# Editing an antibody Fv against a Flavobacteriales HTH protein

The binder covers a mostly helical patch of an HTH domain-containing protein from Flavobacteriales. The patch runs from a basic end, past exposed tyrosine, isoleucine and glutamine side chains, to an aspartate and the loop beyond. All structures and binding effects described here come from computation rather than measurement.

Target sequence: MRIRTIQKLIDLITQENTGNAKKISVLLGISERMVYKYLQILKQDFNAPVVFCRKKNSYVYTEKGNLNLYWQKK

Starting Fv: VH: EVQLVESGGGLVQPGGSLRLSCAASGFTISSYSIHWVRQSPGKGLEWVARILTIRGITRYADSVKGRFTISADTSKNTAYLQMNSLRAEDTAIYYCSRADYERMFAFDYWGQGTLVTVSS VL: DIQMTQSPILLSASVGDRVTITCRASQDIHDFLAWYQQRTNGSPRLLIYSGDELHSGVPSRFSGSRSGTDFTLTISSLQPEDEADYYCQQTGNTPYTFGAGTKVEIK

Predicted complex (target, then binder):
């Protein structure tokens, strides 16, 4: 798993500006298979409510929240 | 030597309760999702519930929502399925299994199963 | 719910035969498909994950393939110990649904 790549995907989903998996593949420089793997990691391991919205042509979160990958003191 | 061992099955009347256990060894359950899957002659294999053990986040099949509760005790390396308001259609062999991203969320190890019979 | 339609239900073949089992998903599941073997009185055992990846310790006569939403499990040369029930499963979306199974019998 590449931390920079998954963070960029998280940012694109937050902006509702991913396109479909083929566009994400081009933007991130990874295979479509890897795009789907990262989306499933977000969904199954991080419990993120990610779905594809055809109207917006983007993966979106269906609930308010955020994903953070940084150390928190205390 | 990854191992999952189910226990707690038995004969119970409709409306009764049972608690199943899934004792894990050879791995730490906090690094995996733990799943319950049941198997009956009429319905084959049916996913029942899962827990993301590190955060305690759960999901259930519609057929068991409100009646079954999956939980985990990471200090005992054990997951549980509390089954309430049991019905005849819950009669099955209950397996526990694990999944993570390395096997693309396939269930790579299964226990031997424990039989639950709901009959008057 | 994603329906997994498995065929055939029953397959009878001889030792050495090439055996093919199919599984169709009712919607796109990408590569999130697993194949399991269950021998009489046994638990399910993972054979193939991600549609075509051989799980550790599984004989190389087993293989998987994908064409869109159609998935295939192949046993290149059937052995006596391969007599079992075989199940596909989608692993992408809850509920994680299984096919109804294929019983493989040796003639």
């Amino acid at each position: 798993m590449r931390i920079r790549t998954i963070q960029k995907l998280i940012d694109l989903i937050t902006q509702e500006n991913t396109g479909n998996a083929k566009k994400i593949s081009v933007l991130l420089g990874i295979s479509e298979r890897m795009v789907y793997k990262y989306l499933q990691i977000l969904k199954q391991d991080f419990n993120a409510p990610v779905v594809f919205c055809r109207k917006k042509n983007s993966y979106v979160y269906t609930e308010k929240g955020n994903l953070n990958l940084y150390w928190q003191k205390k | 030597e990854v191992q999952l061992v189910e226990s707690g099955g038995g004969l119970v009347q409709p409306g009764g309760s049972l608690r199943l256990s899934c004792a894990a060894s050879g791995f730490t359950i906090s690094s995996y999702s733990i799943h319950w899957v049941r198997q009956s002659p009429g319905k084959g294999l049916e996913w029942v519930a899962r827990i993301l053990t590190i955060r305690g986040i759960t999901r259930y099949a519609d057929s068991v929502k409100g009646r079954f509760t999956i939980s985990a005790d990471t200090s005992k390396n054990t997951a549980y399925l509390q089954m309430n308001s049991l019905r005849a259609e819950d009669t099955a062999i209950y397996y526990c299994s694990r999944a993570d991203y390395e096997r693309m969320f396939a269930f790579d190890y299964w226990g031997q199963g424990t039989l639950v019979t709901v009959s008057s | 719910d994603i329906q997994m339609t498995q065929s055939p239900i029953l397959l009878s073949a001889s030792v050495g035969d090439r055996v093919t089992i199919t599984c169709r998903a009712s919607q796109d599941i990408h590569d999130f498909l697993a194949w399991y073997q269950q021998r009489t009185n046994g638990s399910p055992r993972l054979l193939i994950y991600s549609g075509d990846e051989l799980h550790s310790g599984v004989p190389s006569r087993f293989s998987g393939s994908r064409s869109g939403t159609d998935f295939t499990l192949t046993i290149s040369s059937l052995q006596p110990e391969d007599e079992a029930d075989y199940y596909c499963q989608q692993t992408g979306n809850t509920p994680y649904t299984f096919g109804a199974g294929t019983k493989v019998e040796i003639k």

Numbering is sequential along each chain. Binder residues are marked VH or VL, and unmarked residues belong to the target.

At the start, VL Asp31, VL Asp52 and VL Glu53 form salt bridges with target Arg33. CDR-L1 rests on Tyr36, CDR-H3 lies along the helix from Lys37 to Asp45, CDR-L3 hydrogen-bonds to Gln40, Lys43 and Gln44, and CDR-H2 reaches Asn47. Each variant is built on, and compared with, the best design so far, called the working design.

## Variant 1

What does VH R50G + F105Y do?

Prediction: It ranks far better and becomes the working design. In CDR-H3, VH Tyr105 keeps the phenylalanine's packing against target Gln40, Gln44 and Asp45, gives up Ile41 and adds a hydrogen bond to Asp45. In CDR-H2, VH Arg50 only grazes Gln44 and Asn47, and glycine makes no lasting contact, but the rest of that loop gains packing on Asp45 and Phe46. The new hydroxyl and the removal of bulk may both help; their shares cannot be separated.

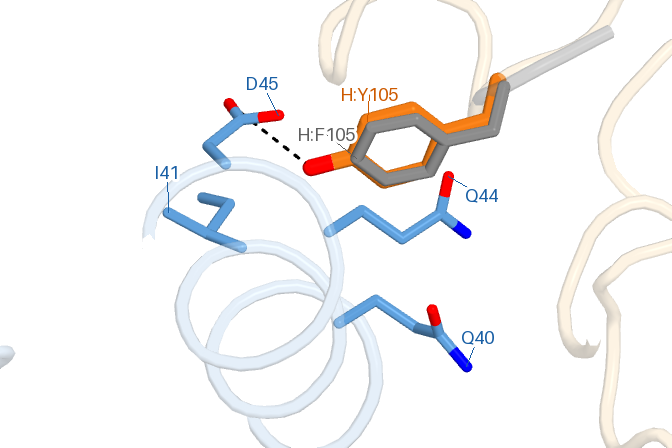
VH F105Y, with the old side chain gray, the new one orange, and target Gln40, Ile41, Gln44 and Asp45 blue. Here and below, any dashes link polar atoms that lie close in one sampled model; the discussion ignores those that don't recur across predictions.

## Variant 2

How does VL T91S, in CDR-L3, fare?

Prediction: The computed effect is neutral, and the edit is not kept. Either residue bonds to target Gln44 through backbone, which may make the methyl group dispensable. Contacts gained elsewhere, including a salt bridge from VH Glu102 to Lys37, bring no net benefit.

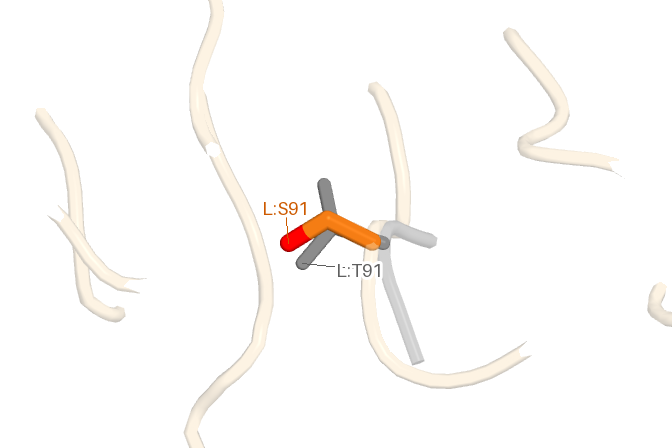
VL T91S, with no target residue near enough to draw.

## Variant 3

What follows from VH R59Q + VL H30N?

Prediction: A much weaker binder is expected, so both edits are dropped. VH Arg59, in CDR-H2, hydrogen-bonds to target Asn47 and the backbone of Lys43 and Gln44, whereas the shorter glutamine holds no steady contact. CDR-H2 also loses its packing on Phe46. VL Asn30 rests on Tyr36 as histidine does, making the missing arginine the likelier cause.

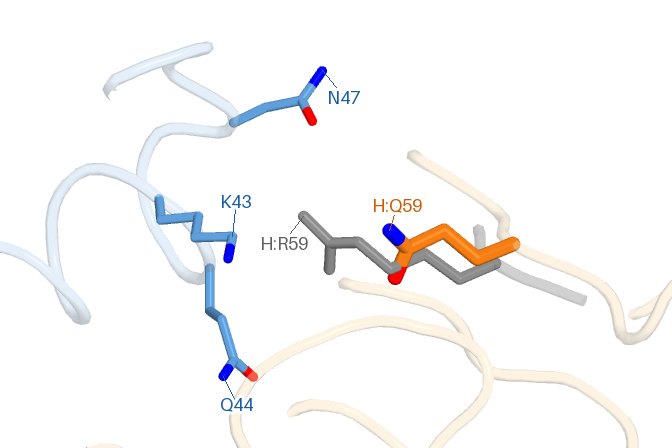
VH R59Q beside target Lys43, Gln44 and Asn47.

## Variant 4

What is the effect of VH M104F, in CDR-H3?

Prediction: The edit is computed to be favorable and is carried forward. Methionine lies against target Lys37, while phenylalanine reaches Arg33 as well, and VL Ser50 gains hydrogen bonds to Arg33. The broad ring probably offers a better surface for these long basic side chains to lie on.

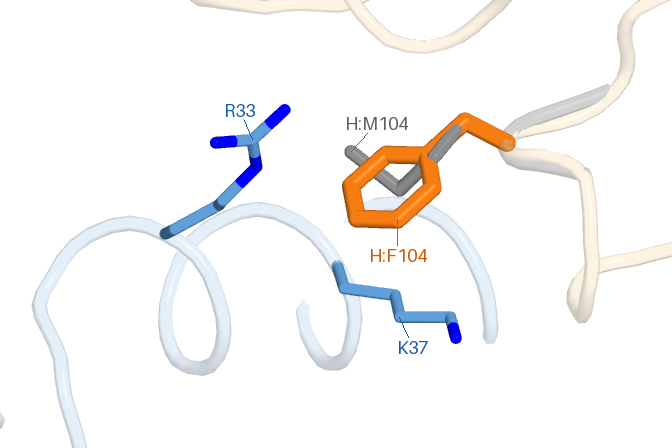
VH M104F with target Arg33 and Lys37.

## Variant 5

How does VH R55I + VL Y96G compare?

Prediction: It ranks far worse and is set aside. In the working design, VH Arg55 bonds to the backbone of target Asp45 and leans on Phe46, while VL Tyr96 packs against and hydrogen-bonds to Gln44. Neither replacement can make side-chain hydrogen bonds, but no reliable complex emerges to show which loss matters.

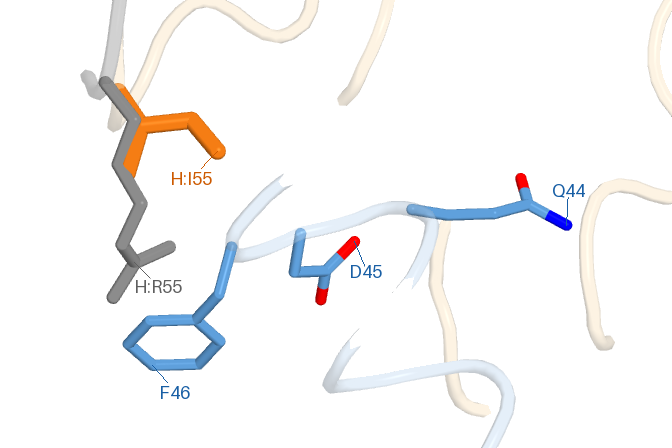
VH R55I laid onto the earlier design's pose, near target Gln44, Asp45 and Phe46.

## Variant 6

What happens with VL G92F + T94Y, both in CDR-L3?

Prediction: This variant is predicted to bind better and becomes the working design. VL Phe92 retains glycine's backbone hydrogen bond to target Gln40, packs against that residue and adds a backbone bond to Gln44. VL Tyr94 reaches Gln44, where threonine has no stable contact. Rings can lie against flat glutamine amides, which may explain the gain, though neither edit is tested alone.

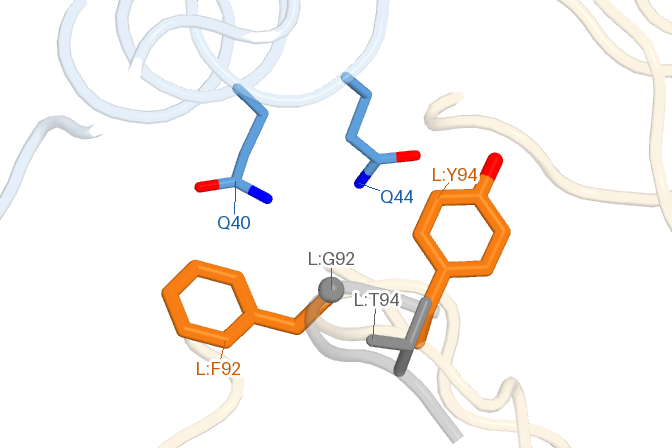
VL G92F + T94Y with target Gln40 and Gln44.

## Variant 7

Where does VH Y105W + VL F92Y rank?

Prediction: It ranks worse, and neither edit stays. VH Trp105 still hydrogen-bonds to target Asp45, but it trades packing on Gln44 and Asp45 for Ile41 and loses the bond to the Gln40 backbone. The salt bridge between VH Glu102 and Lys37 also disappears. VL Tyr92 repeats phenylalanine's contacts, so suspicion falls on the bulkier tryptophan.

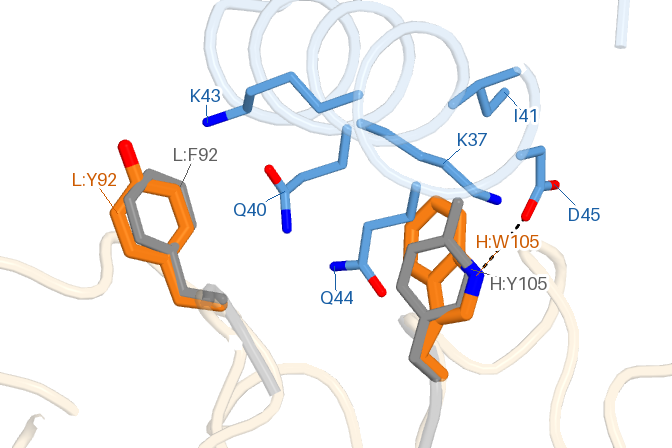
VH Y105W + VL F92Y among target residues including Gln40, Ile41, Gln44 and Asp45.

## Variant 8

What does VL F32L + Y96F do?

Prediction: The predicted effect is strongly negative, and the working design stands. VL Phe32, in CDR-L1, covers target Tyr36 and Gln40, and VL Tyr96 hydrogen-bonds to Gln44. The edits remove a ring from the first and a hydroxyl from the second. Either could matter, but the variant cannot be placed on the target with confidence.

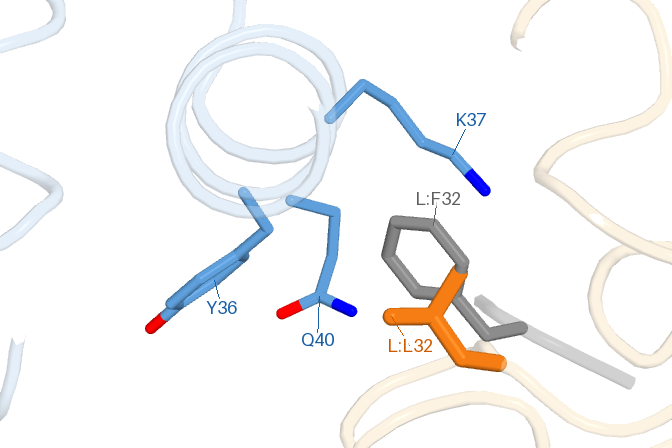
VL F32L near target Tyr36, Lys37 and Gln40.

## Variant 9

How does VH Y105T + VL F32H fare?

Prediction: It is predicted to bind far worse and is discarded. Threonine is probably too short to link target Gln40 and Asp45 as VH Tyr105 does, and VL His32 offers Tyr36 a smaller, more polar ring. Without a dependable pose, both explanations are conjecture.

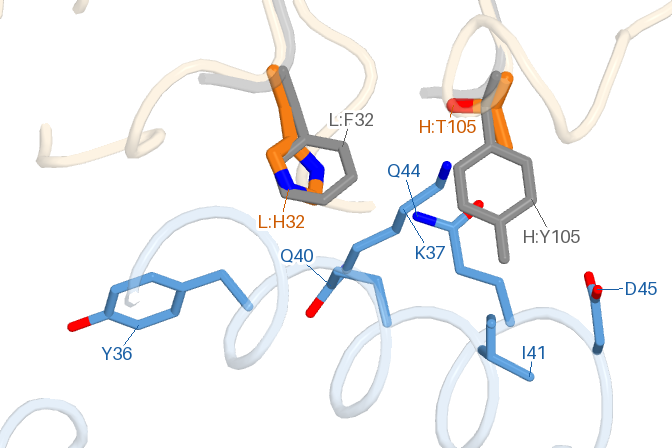
VH Y105T + VL F32H laid onto the earlier design's pose, near target Tyr36, Gln40, Gln44 and Asp45.

## Variant 10

What about VH Y105N + VL F32L?

Prediction: This pair is computed to be highly unfavorable and is not kept. Its binding geometry is unresolved. Asparagine can still hydrogen-bond and leucine is still hydrophobic, so at least one of the original rings beside target Gln40 seems to be needed for its size and shape.

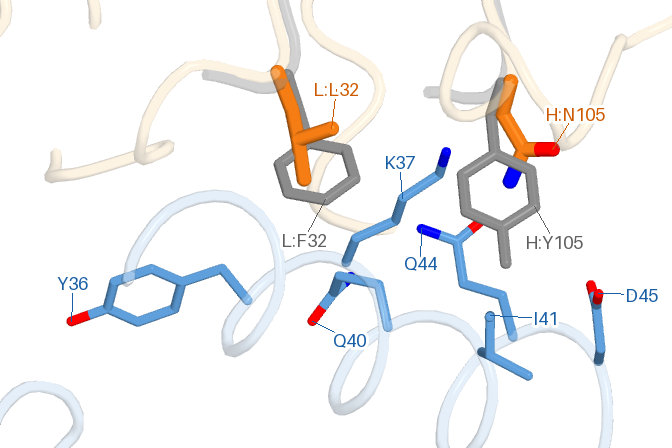
VH Y105N + VL F32L laid onto the earlier design's pose, near target Tyr36, Gln40, Gln44 and Asp45.

## Variant 11

What comes of VL D31Y, in CDR-L1?

Prediction: It ranks about the same, so aspartate stays. Tyrosine gives up the salt bridge to target Arg33, keeps the packing there and adds contact with Tyr36. The extra packing may offset the lost charge pair, especially as CDR-L2 supplies other acidic partners for Arg33.

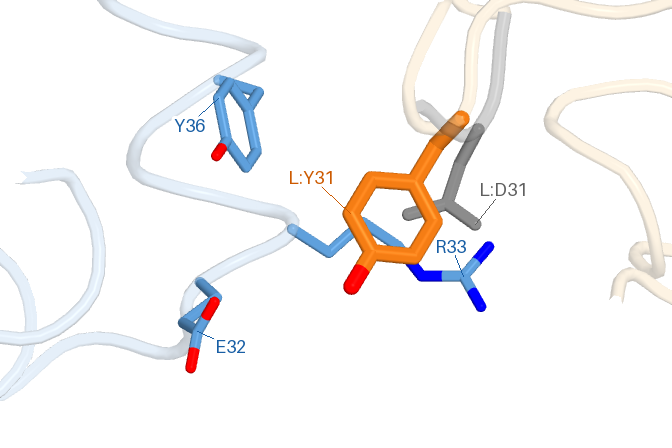
VL D31Y with target Glu32, Arg33 and Tyr36.

## Variant 12

What is the result of VH Y105H + VL S50K?

Prediction: The variant is expected to be a far weaker binder and is dropped. Histidine may fall short of the bonds that VH Tyr105 makes to target Gln40 and Asp45. In CDR-L2, lysine replaces a small hydrogen-bonding partner of Arg33 with a like charge. The modelled pose is too uncertain to confirm either idea.

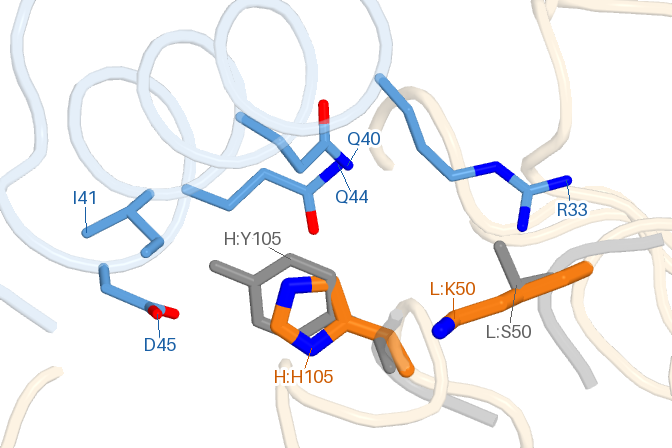
VH Y105H + VL S50K with target Arg33, Gln40, Ile41, Gln44 and Asp45.

## Variant 13

How does VH Y101A, in CDR-H3, compare?

Prediction: Little change in binding is expected, and tyrosine is retained. VH Tyr101 touches target Met1, Lys37 and Ile41, while alanine keeps only Ile41. The ring's additional contacts apparently contribute little overall.

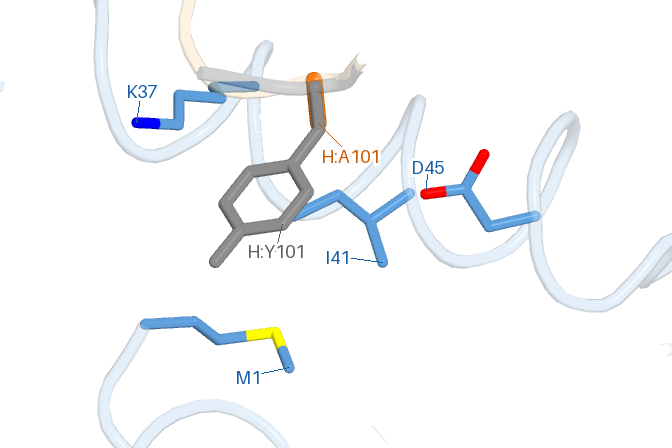
VH Y101A beside target Met1, Lys37, Ile41 and Asp45.

## Variant 14

And VH Y101F, at the same position?

Prediction: The predicted effect is negative, so the edit is left out. Phenylalanine keeps target Met1 and Ile41 but loses Lys37. Alanine loses Lys37 too, without penalty, so the contacts do not explain this result.

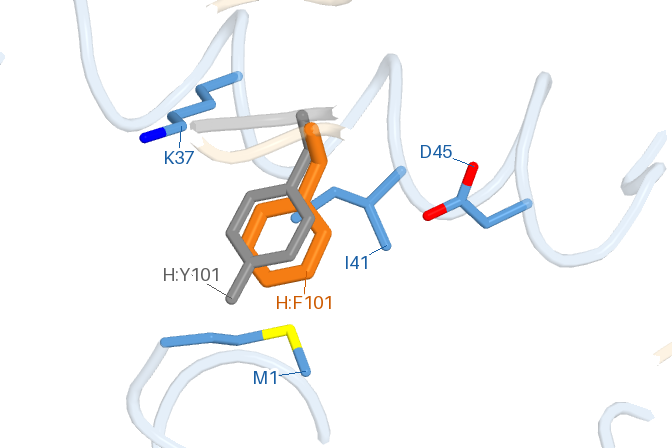
VH Y101F beside target Met1, Lys37, Ile41 and Asp45.

## Variant 15

What does VH R59T do?

Prediction: It is predicted to bind worse, and arginine stays. The hydrogen bonds to target Asn47 and the Gln44 backbone vanish, with nothing in their place. VL Tyr94 and VL Tyr96 also stop packing against Gln44, and VH Tyr101 leaves Lys37. This single edit suggests that the long arginine both grips the helix end and helps seat other loops.

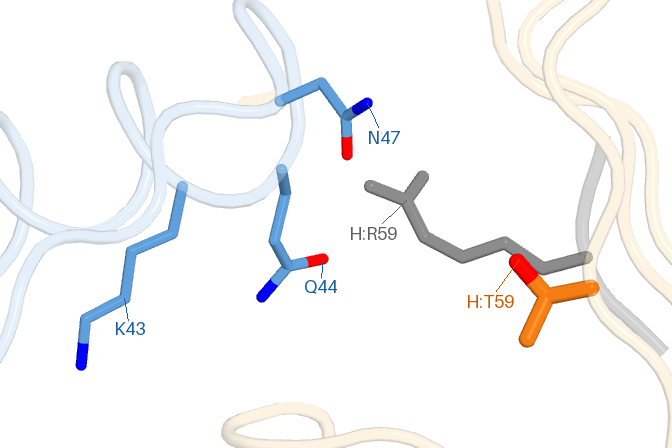
VH R59T near target Lys43, Gln44 and Asn47.

## Variant 16

Where does VH R59L + F104L rank?

Prediction: It ranks far worse and is not adopted. VH Leu59 cannot reproduce arginine's hydrogen bonds to target Gln44 and Asn47, and VH Leu104 holds Lys37 but not Arg33. Packing by VH Leu52 on Asp45 and VL Tyr94 on Gln44 also goes. A bond gained between VL Asn93 and Lys43 apparently cannot offset losses at both ends of the patch.

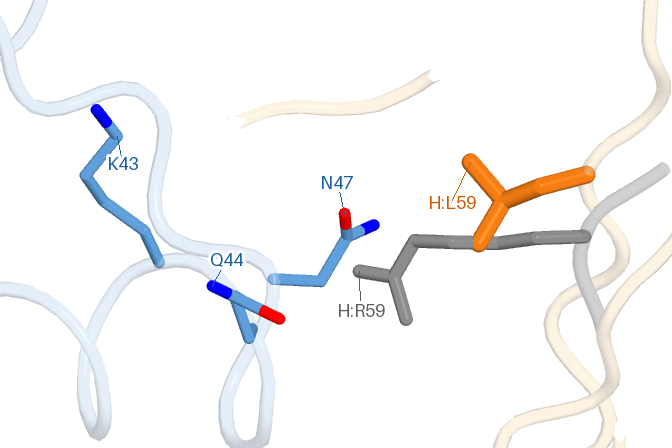
VH R59L near target Lys43, Gln44 and Asn47.

## Variant 17

What does VH F104L do alone?

Prediction: The edit is computed to be unfavorable, so phenylalanine remains. Leucine contacts target Lys37 but loses Arg33, supporting the idea that a broad ring suits this spot better than an aliphatic chain. The penalty is milder than in variant 16, suggesting that both edits contribute there.

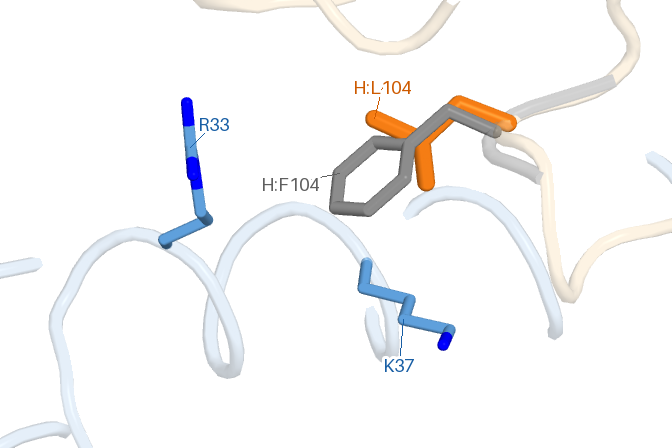
VH F104L with target Arg33 and Lys37.

## The resulting design

The best design overall is variant 6, which carries VH R50G + M104F + F105Y and VL G92F + T94Y. It is predicted to bind far better than the starting Fv, and its interface is modelled with confidence.

Final Fv: VH: EVQLVESGGGLVQPGGSLRLSCAASGFTISSYSIHWVRQSPGKGLEWVAGILTIRGITRYADSVKGRFTISADTSKNTAYLQMNSLRAEDTAIYYCSRADYERFYAFDYWGQGTLVTVSS VL: DIQMTQSPILLSASVGDRVTITCRASQDIHDFLAWYQQRTNGSPRLLIYSGDELHSGVPSRFSGSRSGTDFTLTISSLQPEDEADYYCQQTFNYPYTFGAGTKVEIK

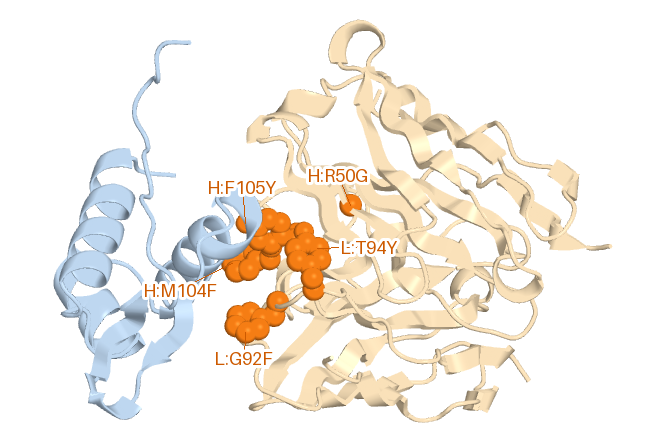
The whole final complex, with the target pale blue, the binder pale orange and side chains that differ from the start as orange spheres.

## What this target wants from a binder

The predictions favor aromatic side chains around target Gln40 and Gln44, backed by hydrogen bonds. Tyrosine at VH 105 spans Gln40 to Asp45, with phenylalanines at VL 32 and VL 92 and tyrosines at VL 94 and VL 96 completing the cover. The evidence for these positions comes from paired edits, so their individual worth is uncertain.

Single edits support phenylalanine at VH 104, across Arg33 and Lys37, and arginine at VH 59, bonding to Asn47 and the Gln44 backbone. The favored design also has glycine at VH 50, arginine at VH 55, and VL Ser50 among acidic residues around Arg33.

The predictions argue against shortening VH Arg59, putting leucine at VH 104, or exchanging VH Tyr105, VL Phe32 or VL Tyr96. A positive charge beside Arg33 is also suspect. There is room for serine at VL 91, tyrosine at VL 31 or alanine at VH 101, although phenylalanine at VH 101 is disfavored despite its close resemblance to tyrosine.